# Replacements in an antibody Fv against ribosomal protein uS15

The target was small ribosomal subunit protein uS15 from Coxiella burnetii.

Target sequence: MSLASAETAKIVKEYQLGKDDTGSPEVQVAILTAKIIKLTDHMKAHKHDHHSRRGLLRMVSQRRKLLNFLKRNDLQRYLKLIERLGLRS

Starting Fv, numbered sequentially along each chain: VH: EVQLVESGGGLVQPGGSLKLSCAASGFGVFLYGINWVRQAPGKGLEWVARIQSVIYMEDTYYADSVKDRFTISRDDSKNTAYLQMNNLKTEDTAVYYCARHDYDPSSKDDYWGQGTLVTVSS VL: QTVVTQEPSLTVSPGGTVTLTCGSSTGAITGGNYVNWVQQKPGQAPRGLIGSTTIRFSGTPARFSGSLLGGKAALTLSGVQPEDEAEYYCLLRLGGKDVFGGGTKLTVL

In silico complex, binder last:
């Protein structure tokens, strides 16, 4: 399950660290989180879509790697991002 | 049809260990998550532990009364959650239920299993 | 230690209306506490009724409604049926952990 271009652009604008930032950990994690939620909701509605399971787990792993990188390198940015995304509840 | 079935309860001496299972059907444990809740004889409900869906950063939470003694886990290939209980005490005697958790609070703790009895006695 | 308080028991006539409350020792309950209501009939496993303070689960009769009242969570039963005789627990999310109330035994007479 993918995001529409308008959805992606909105997320980039909300989470970018500066005007042309499309690749920071914050932007990448925000995009992955939106994709993970969307695919999770899809899989809840389509219980027999086993192909989506592999894609979901790949995105979860990618997000975890980026978050661990951010945590090691800038704890305050990590904590702010987790709070903004609601990942601790 | 959503179902949860607990198993693995039994009689164990204080200091012993036991591993409970929560087999789920009709939903994916990794998509939703599982709570463990216990009820001592004649008492109310007490939350024990939670393993969350893949959406969340932290996969597990524990009540203070069981922290460092109990470990919750899941096996996604078997669609089953587990509660490993170590260093059991008589106050851990209870019926143990599992319930479905969800990122969407509109379906959090909506379905429960029938429970499995754990008795910790000398 | 957070204490979640419920009335120990309440009685209502069939067809009547009753409100069960759920309060926290740490302060007013808000939507951010994600209050759940759970029903347990004698000799049976618990059953979820209400999630996120106000949302009925699938299969929860419309006579059950959840709300916030005066810093407490409330479960209101309108048009009570004899089969509603049960113990009712509220459950609050506090700091990533869940805390149950002591339960309210509802008697329908």
């Amino acid at each position: 399950m993918s995001l529409a271009s308008a959805e992606t652009a909105k997320i980039v604008k909300e989470y970018q660290l500066g005007k042309d930032d499309t690749g920071s950990p914050e932007v990448q994690v925000a995009i992955l989180t939106a994709k993970i939620i969307k695919l999770t909701d899809h899989m809840k509605a389509h219980k027999h879509d086993h192909h989506s399971r592999r894609g979901l787990l790949r995105m979860v792993s990618q997000r975890r790697k980026l978050l661990n990188f951010l945590k090691r390198n800038d704890l305050q940015r990590y904590l702010k991002l987790i709070e903004r995304l609601g990942l601790r509840s | 049809e959503v179902q949860l079935v607990e198993s693995g309860g039994g009689l164990v001496q204080p200091g012993g260990s036991l591993k409970l299972s929560c087999a789920a059907s009709g939903f994916g444990v990794f998509l939703y998550g599982i709570n463990w809740v216990r009820q001592a004889p004649g008492k109310g409900l007490e939350w024990v532990a939670r393993i969350q869906s893949v959406i969340y950063m932290e996969d597990t939470y524990y009540a203070d009364s069981v922290k460092d003694r109990f470990t919750i886990s899941r096996d996604d290939s078997k669609n089953t959650a587990y509660l490993q209980m170590n260093n059991l005490k008589t106050e851990d005697t209870a019926v143990y239920y599992c319930a479905r958790h969800d990122y969407d609070p509109s379906s959090k703790d909506d379905y429960w299993g029938q429970g499995t009895l754990v008795t910790v006695s000398s | 230690q957070t204490v979640v308080t419920q009335e120990p028991s309440l009685t209502v006539s069939p067809g009547g209306t009753v409100t069960l409350t759920c309060g926290s020792s740490t302060g007013a309950i808000t939507g951010g506490n994600y209050v759940n209501w759970v029903q347990q009939k004698p000799g049976q496993a618990p059953r979820g009724l209400i999630g996120s303070t106000t949302i009925r689960f699938s299969g929860t009769p419309a006579r059950f409604s959840g709300s916030l009242l005066g810093g407490k969570a409330a479960l209101t039963l309108s048009g009570v049926q004899p089969e509603d005789e049960a113990e009712y627990y509220c459950l609050l999310r506090l700091g990533g952990k869940d805390v149950f109330g002591g339960g309210t035994k509802l008697t329908v007479l």

All structures and outcomes were computational predictions, and none was confirmed by experiment.

## VH I55K and M57F

The first mutant carried two CDR-H2 replacements, VH I55K and M57F. VH I55 had rested against target I37 and T40, its backbone hydrogen-bonded to R63, while VH M57 had touched target L67, I82 and L87. Predicted binding was about unchanged relative to the starting design, which remained the running best.

VH K55 kept the old contacts and formed a salt bridge with target D41, but lay near the like charge of target K44. VH F57 additionally reached target R64 and Y78. Attraction and repulsion may have cancelled, although neither replacement was tested alone.

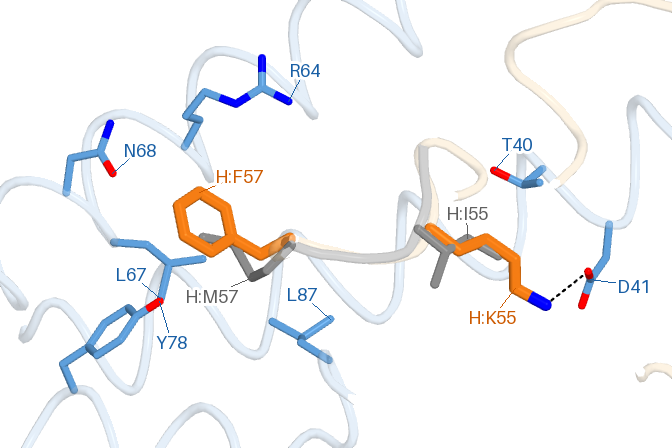
VH I55K and M57F, with old side chains in gray, new ones in orange, and target residues including T40, D41, R64 and Y78 in blue. Dashes in these pictures mark polar contacts in a single prediction; only those that persist from model to model count as bonds in the text.

## VH E58S

VH E58S removed a CDR-H2 carboxylate that had no persistent target contact. With the running best as the baseline, it lowered predicted affinity.

The serine found no partner either. VL R93 gained a hydrogen bond to target S89, but VH I55, Y56 and M57 lost contact with target I37, S89 and L87, respectively, suggesting an indirect effect on how the loop sat.

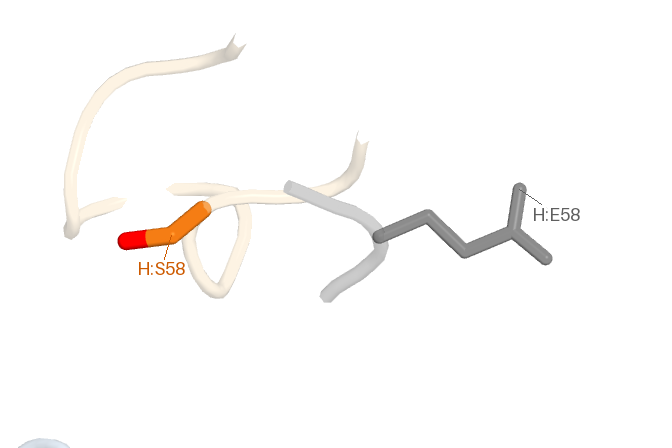
VH E58S, with the old binder overlaid on the new pose and no target residue near enough to draw.

## VH G26E

VH G26E added an acidic side chain to a CDR-H1 residue whose backbone hydrogen-bonded to target K47. In the prediction, it seemed neutral for binding and was not retained.

The hydrogen bond survived, as it required no side chain. Elsewhere, a new salt bridge between VH D59 and target R88 may have offset lost contact between VH I55 and target I37.

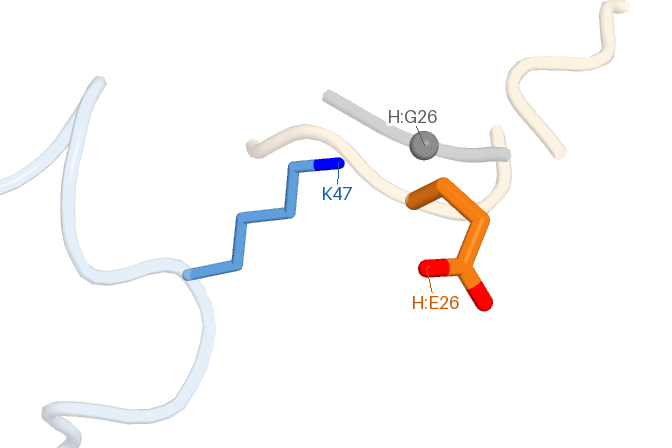
VH G26E beside target K47.

## VH L31W

VH L31W enlarged a CDR-H1 residue that had nestled against target T40 and M43. Computed affinity following this replacement turned out far lower.

The mutant could not be placed reliably on the target, so no new contacts could be assigned. The indole was plausibly too large for the space that leucine had filled.

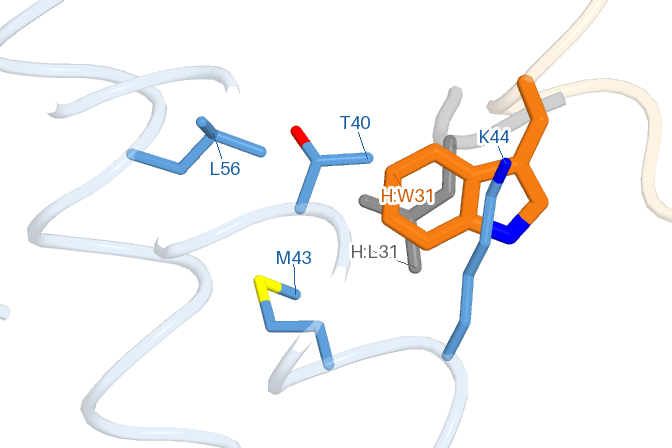
VH L31W with target T40, M43, K44 and L56.

## VH I55V

VH I55V shortened by one carbon the side chain lying against target I37 and T40. With valine swapped in, the Fv ended up a stronger predicted binder and became the running best.

VH V55 kept target T40 and the backbone hydrogen bond to R63 but no longer reached I37, while VH M57 gained target Y78. The loop may have settled more favorably, though the contacts gave no firm explanation.

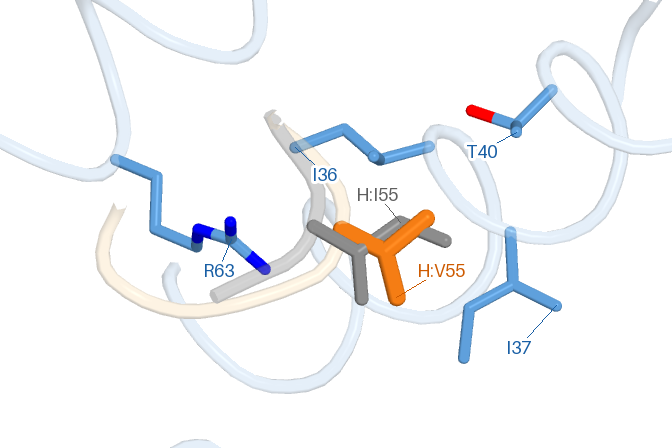
VH I55V with target I36, I37, T40 and R63.

## VH F30I

VH F30I replaced a CDR-H1 aromatic ring that had contacted target M43, R53 and L56. Under this replacement, modelled affinity went up, and it was carried forward with VH I55V.

VH I30 lay against target L57 instead, and VH M57 lost its contact with target Y78. A compact, branched side chain probably suited this helical surface better than the ring.

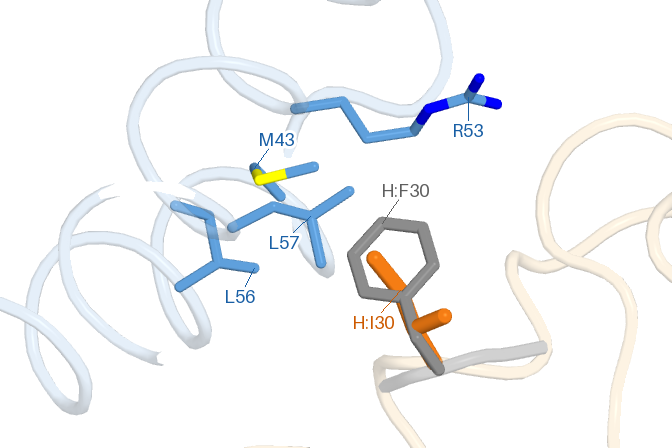
VH F30I among target M43, R53, L56 and L57.

## VH G28D and Q52N

This mutant combined VH G28D, at a CDR-H1 position with no lasting target contact, and VH Q52N, at a CDR-H2 position touching target S89. Predicted binding improved relative to the running best, and both replacements were kept.

VH D28 lay against target R53 and formed a salt bridge with it, taking over from framework residue VH D76. VH N52 hydrogen-bonded to the backbone of target S89. Either interaction could have contributed, and this mutant did not separate them.

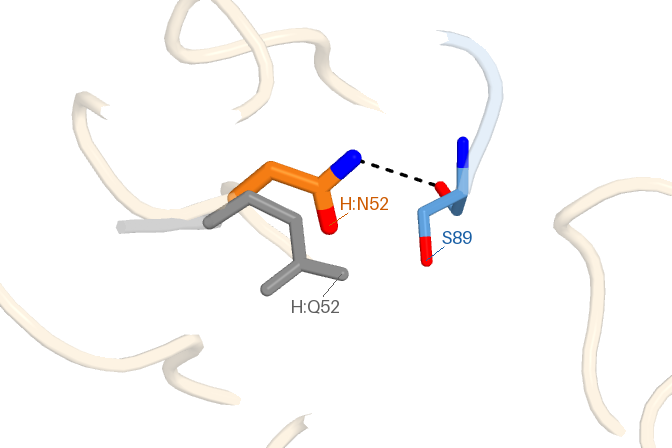
VH Q52N beside target S89.

## VH V55W

VH V55W put a large aromatic residue where valine had touched target T40 and bonded through its backbone to R63. Against the running best, it kept predicted affinity near baseline, and valine stayed.

The tryptophan spread over target T33, I36, I37 and L87, kept the R63 bond and hydrogen-bonded to the G86 backbone. However, CDR-H1 lost its hydrogen bond to target K47, its salt bridge with R53 and its contact with T40. Gains in one loop apparently balanced losses in the other.

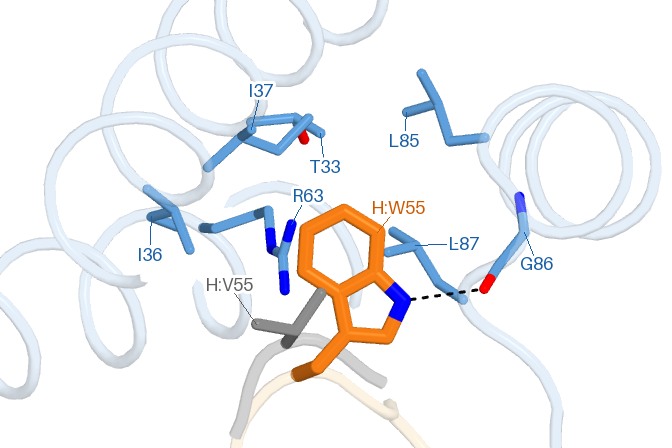
VH V55W with target T33, I36, I37, R63, G86 and L87.

## VH D28F

VH D28F exchanged the aspartate paired with target R53 for an aromatic ring. It seemed to hurt predicted binding, although this call was uncertain.

VH F28 lay against target M43 and the stretch from K47 to H50. The R53 salt bridge disappeared, as did the backbone hydrogen bonds from VH G26 to target K47 and from VH D76 to target R53. The added packing may not have repaid these polar losses.

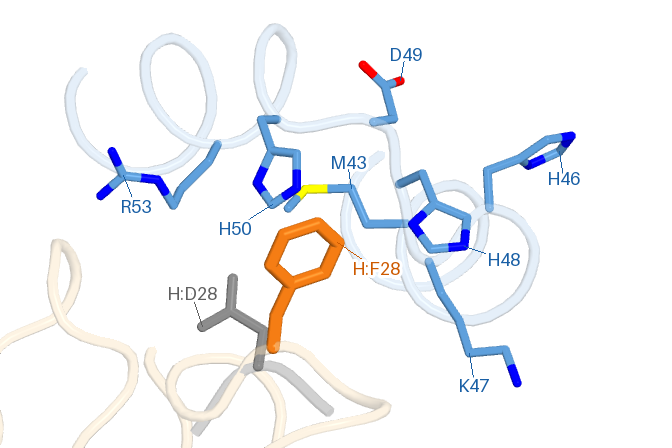
VH D28F with target M43, K47, H48, D49, H50 and R53.

## VH D28Q and V55D

VH D28Q neutralized the partner of target R53, while VH V55D introduced a charge where valine had met target T40. Predicted affinity following the pair turned out far lower.

VH Q28 touched target H50 and hydrogen-bonded to the D49 backbone, leaving R53. VH D55 kept only its backbone bond to target R63. Both the lost salt bridge and a carboxylate near hydrophobic target I36 and I37 could have been costly, in unknown proportions.

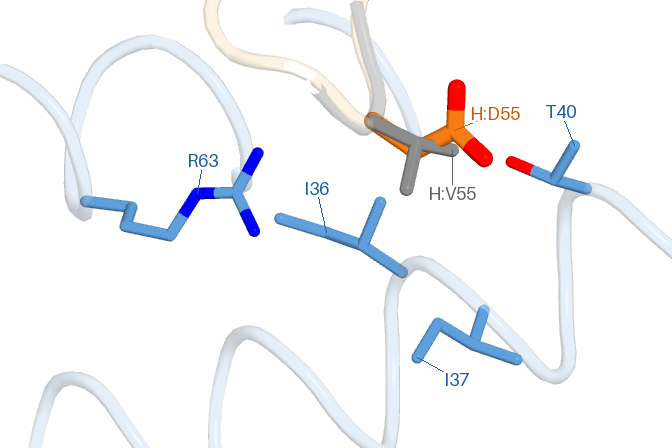
VH V55D with target I36, I37, T40 and R63.

## VH D28H

VH D28H placed an imidazole at the position that had formed a salt bridge with target R53. With histidine swapped in, the Fv ended up a weaker binder in the prediction.

VH H28 rested on target M43 instead. VH I30 and D76 also lost their contacts with target R53, and VH G26 lost its bond to target K47. Reduced engagement of the arginine was a likely cause.

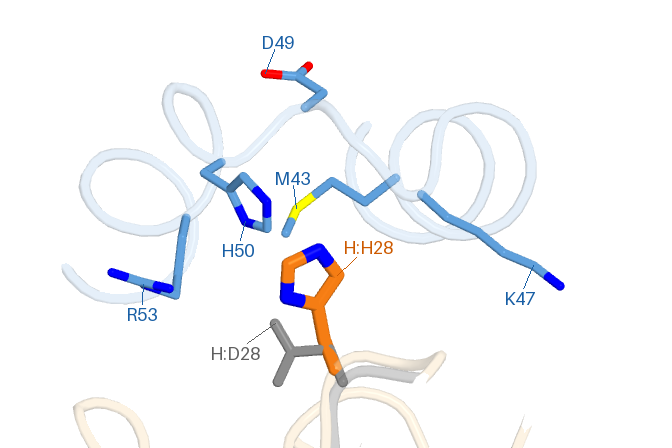
VH D28H with target M43, K47 and R53.

## VH V54I and D102N

VH V54I lengthened a CDR-H2 side chain seated on target L56 and V60, and VH D102N neutralized the CDR-H3 partner of target K44. Under these replacements, computed affinity went down.

VH I54 preserved the valine's contacts, including the backbone bond to target R63, whereas VH N102 had no stable partner. Loss of the K44 salt bridge was the simplest explanation, but a cost from the isoleucine could not be excluded.

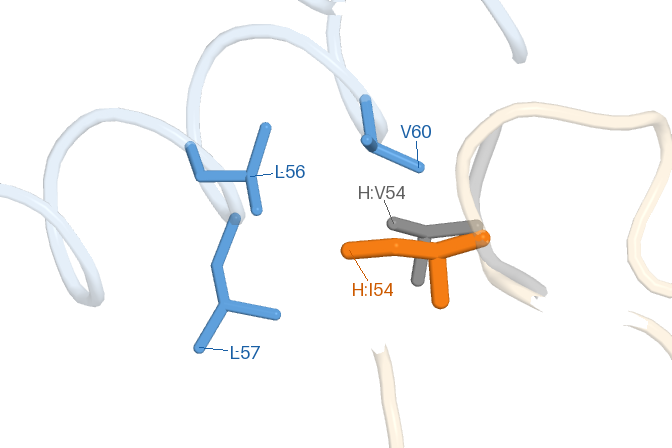
VH V54I against target L56, L57 and V60.

## VH D28L

VH D28L substituted an aliphatic side chain for the aspartate paired with target R53. The predicted binding call was essentially unchanged relative to the running best, which kept its aspartate.

VH L28 only grazed target M43 and K47, but VH D76 regained its salt bridge with target R53. This compensation, not seen with phenylalanine, glutamine or histidine, may explain why leucine was tolerated.

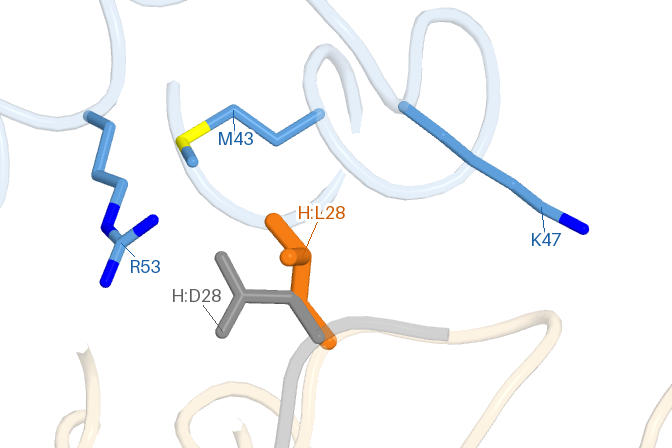
VH D28L near target M43, K47 and R53.

## VH D28E and V54F

VH D28E extended the acid facing target R53, and VH V54F enlarged the residue on target L56 and V60. Compared with the running best, the pair lowered modelled affinity.

VH E28 kept the salt bridge but no longer lay against target R53, and VH I30 also lost that contact. VH F54 touched target L57 and V60, leaving L56. Either larger side chain might have disturbed the fit, and preserving the charge pair was not enough.

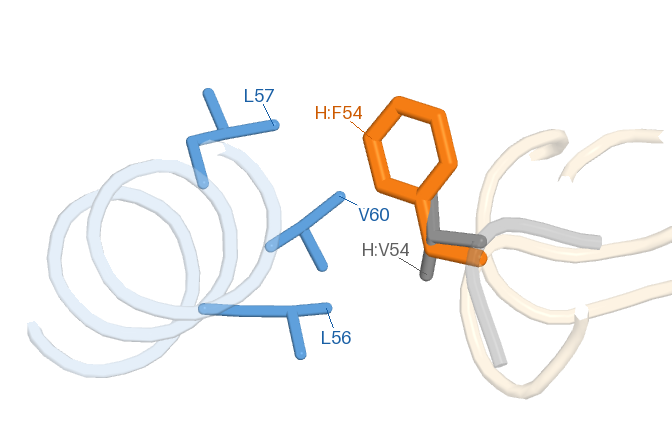
VH V54F against target L56, L57 and V60.

## VH Y103D and S107Y

Two CDR-H3 replacements came together, VH Y103D and S107Y. The original tyrosine had touched target S89, while the serine had made no regular contact. The pair seemed to hurt predicted binding.

Neither new residue engaged the target steadily. VH N52 and Y61 gained hydrogen bonds to target S89, and VH G26 lost its bond to target K47. Lost aromatic packing may have mattered, though the replacements were not separated.

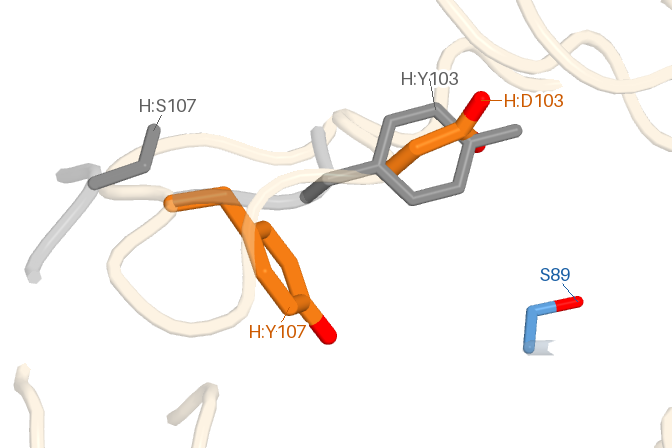
VH Y103D and S107Y with target S89.

## VH G26E with VH D28 present

VH G26E was made again, now on the updated running best, where the glycine backbone still bonded to target K47. Predicted affinity following the replacement turned out lower.

VH E26 kept that bond and added a salt bridge with target K47, but VH I30 lost contact with target R53. Since the same replacement had been neutral earlier, its effect appeared to depend on context, perhaps through repulsion from nearby VH D28.

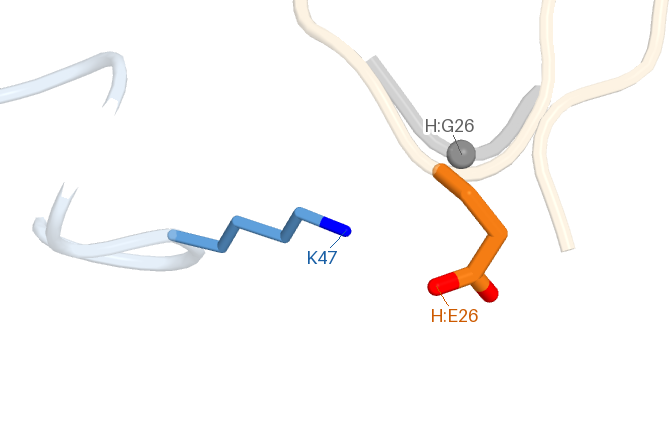
VH G26E next to target K47.

## The final design

The best design carried VH G28D, F30I, Q52N and I55V, with VL unchanged. Its predicted binding was far better than that of the starting Fv, and its interface was modelled with confidence.

Final sequences: VH: EVQLVESGGGLVQPGGSLKLSCAASGFDVILYGINWVRQAPGKGLEWVARINSVVYMEDTYYADSVKDRFTISRDDSKNTAYLQMNNLKTEDTAVYYCARHDYDPSSKDDYWGQGTLVTVSS VL: QTVVTQEPSLTVSPGGTVTLTCGSSTGAITGGNYVNWVQQKPGQAPRGLIGSTTIRFSGTPARFSGSLLGGKAALTLSGVQPEDEAEYYCLLRLGGKDVFGGGTKLTVL

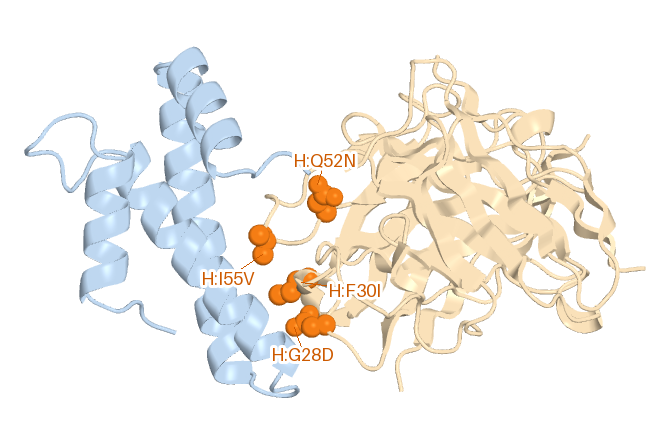
The final complex, with the target in pale blue, the Fv in pale orange and side chains that differ from the start as orange spheres.

## What the predictions favored

VH carried the interface, and the predictions favored moderately sized hydrophobic side chains against the target's helices. These were VH I30 on target R53 and L57, VH L31 on target T40, M43 and K44, VH V54 on target L56 and V60, and VH V55 on target T40. VH M57 covered target L67, I82 and L87, while the backbones of VH V54 and V55 held target R63.

Around these contacts, the favored design paired acids with the target's basic residues: VH D28 with R53, VH E58 with R64 and VH D102 with K44. Aspartate at VH 28 was not indispensable, as leucine did about as well when VH D76 took over the salt bridge. Target S89 was met by hydrogen bonds from VH R50 and N52 and by the rings of VH Y56 and Y103.

The predictions argued against tryptophan at VH 31, serine at VH 58, histidine and probably phenylalanine at VH 28, and glutamate at VH 26 in the final background. Paired replacements cautioned, less directly, against an acid at VH 55, larger residues at VH 54, and removal of VH D102 or Y103. Bulk was tolerated at VH 55 but brought no net gain, so the predictions favored preserving the fit of CDR-H1 and CDR-H2 together over adding contacts to one at the other's expense.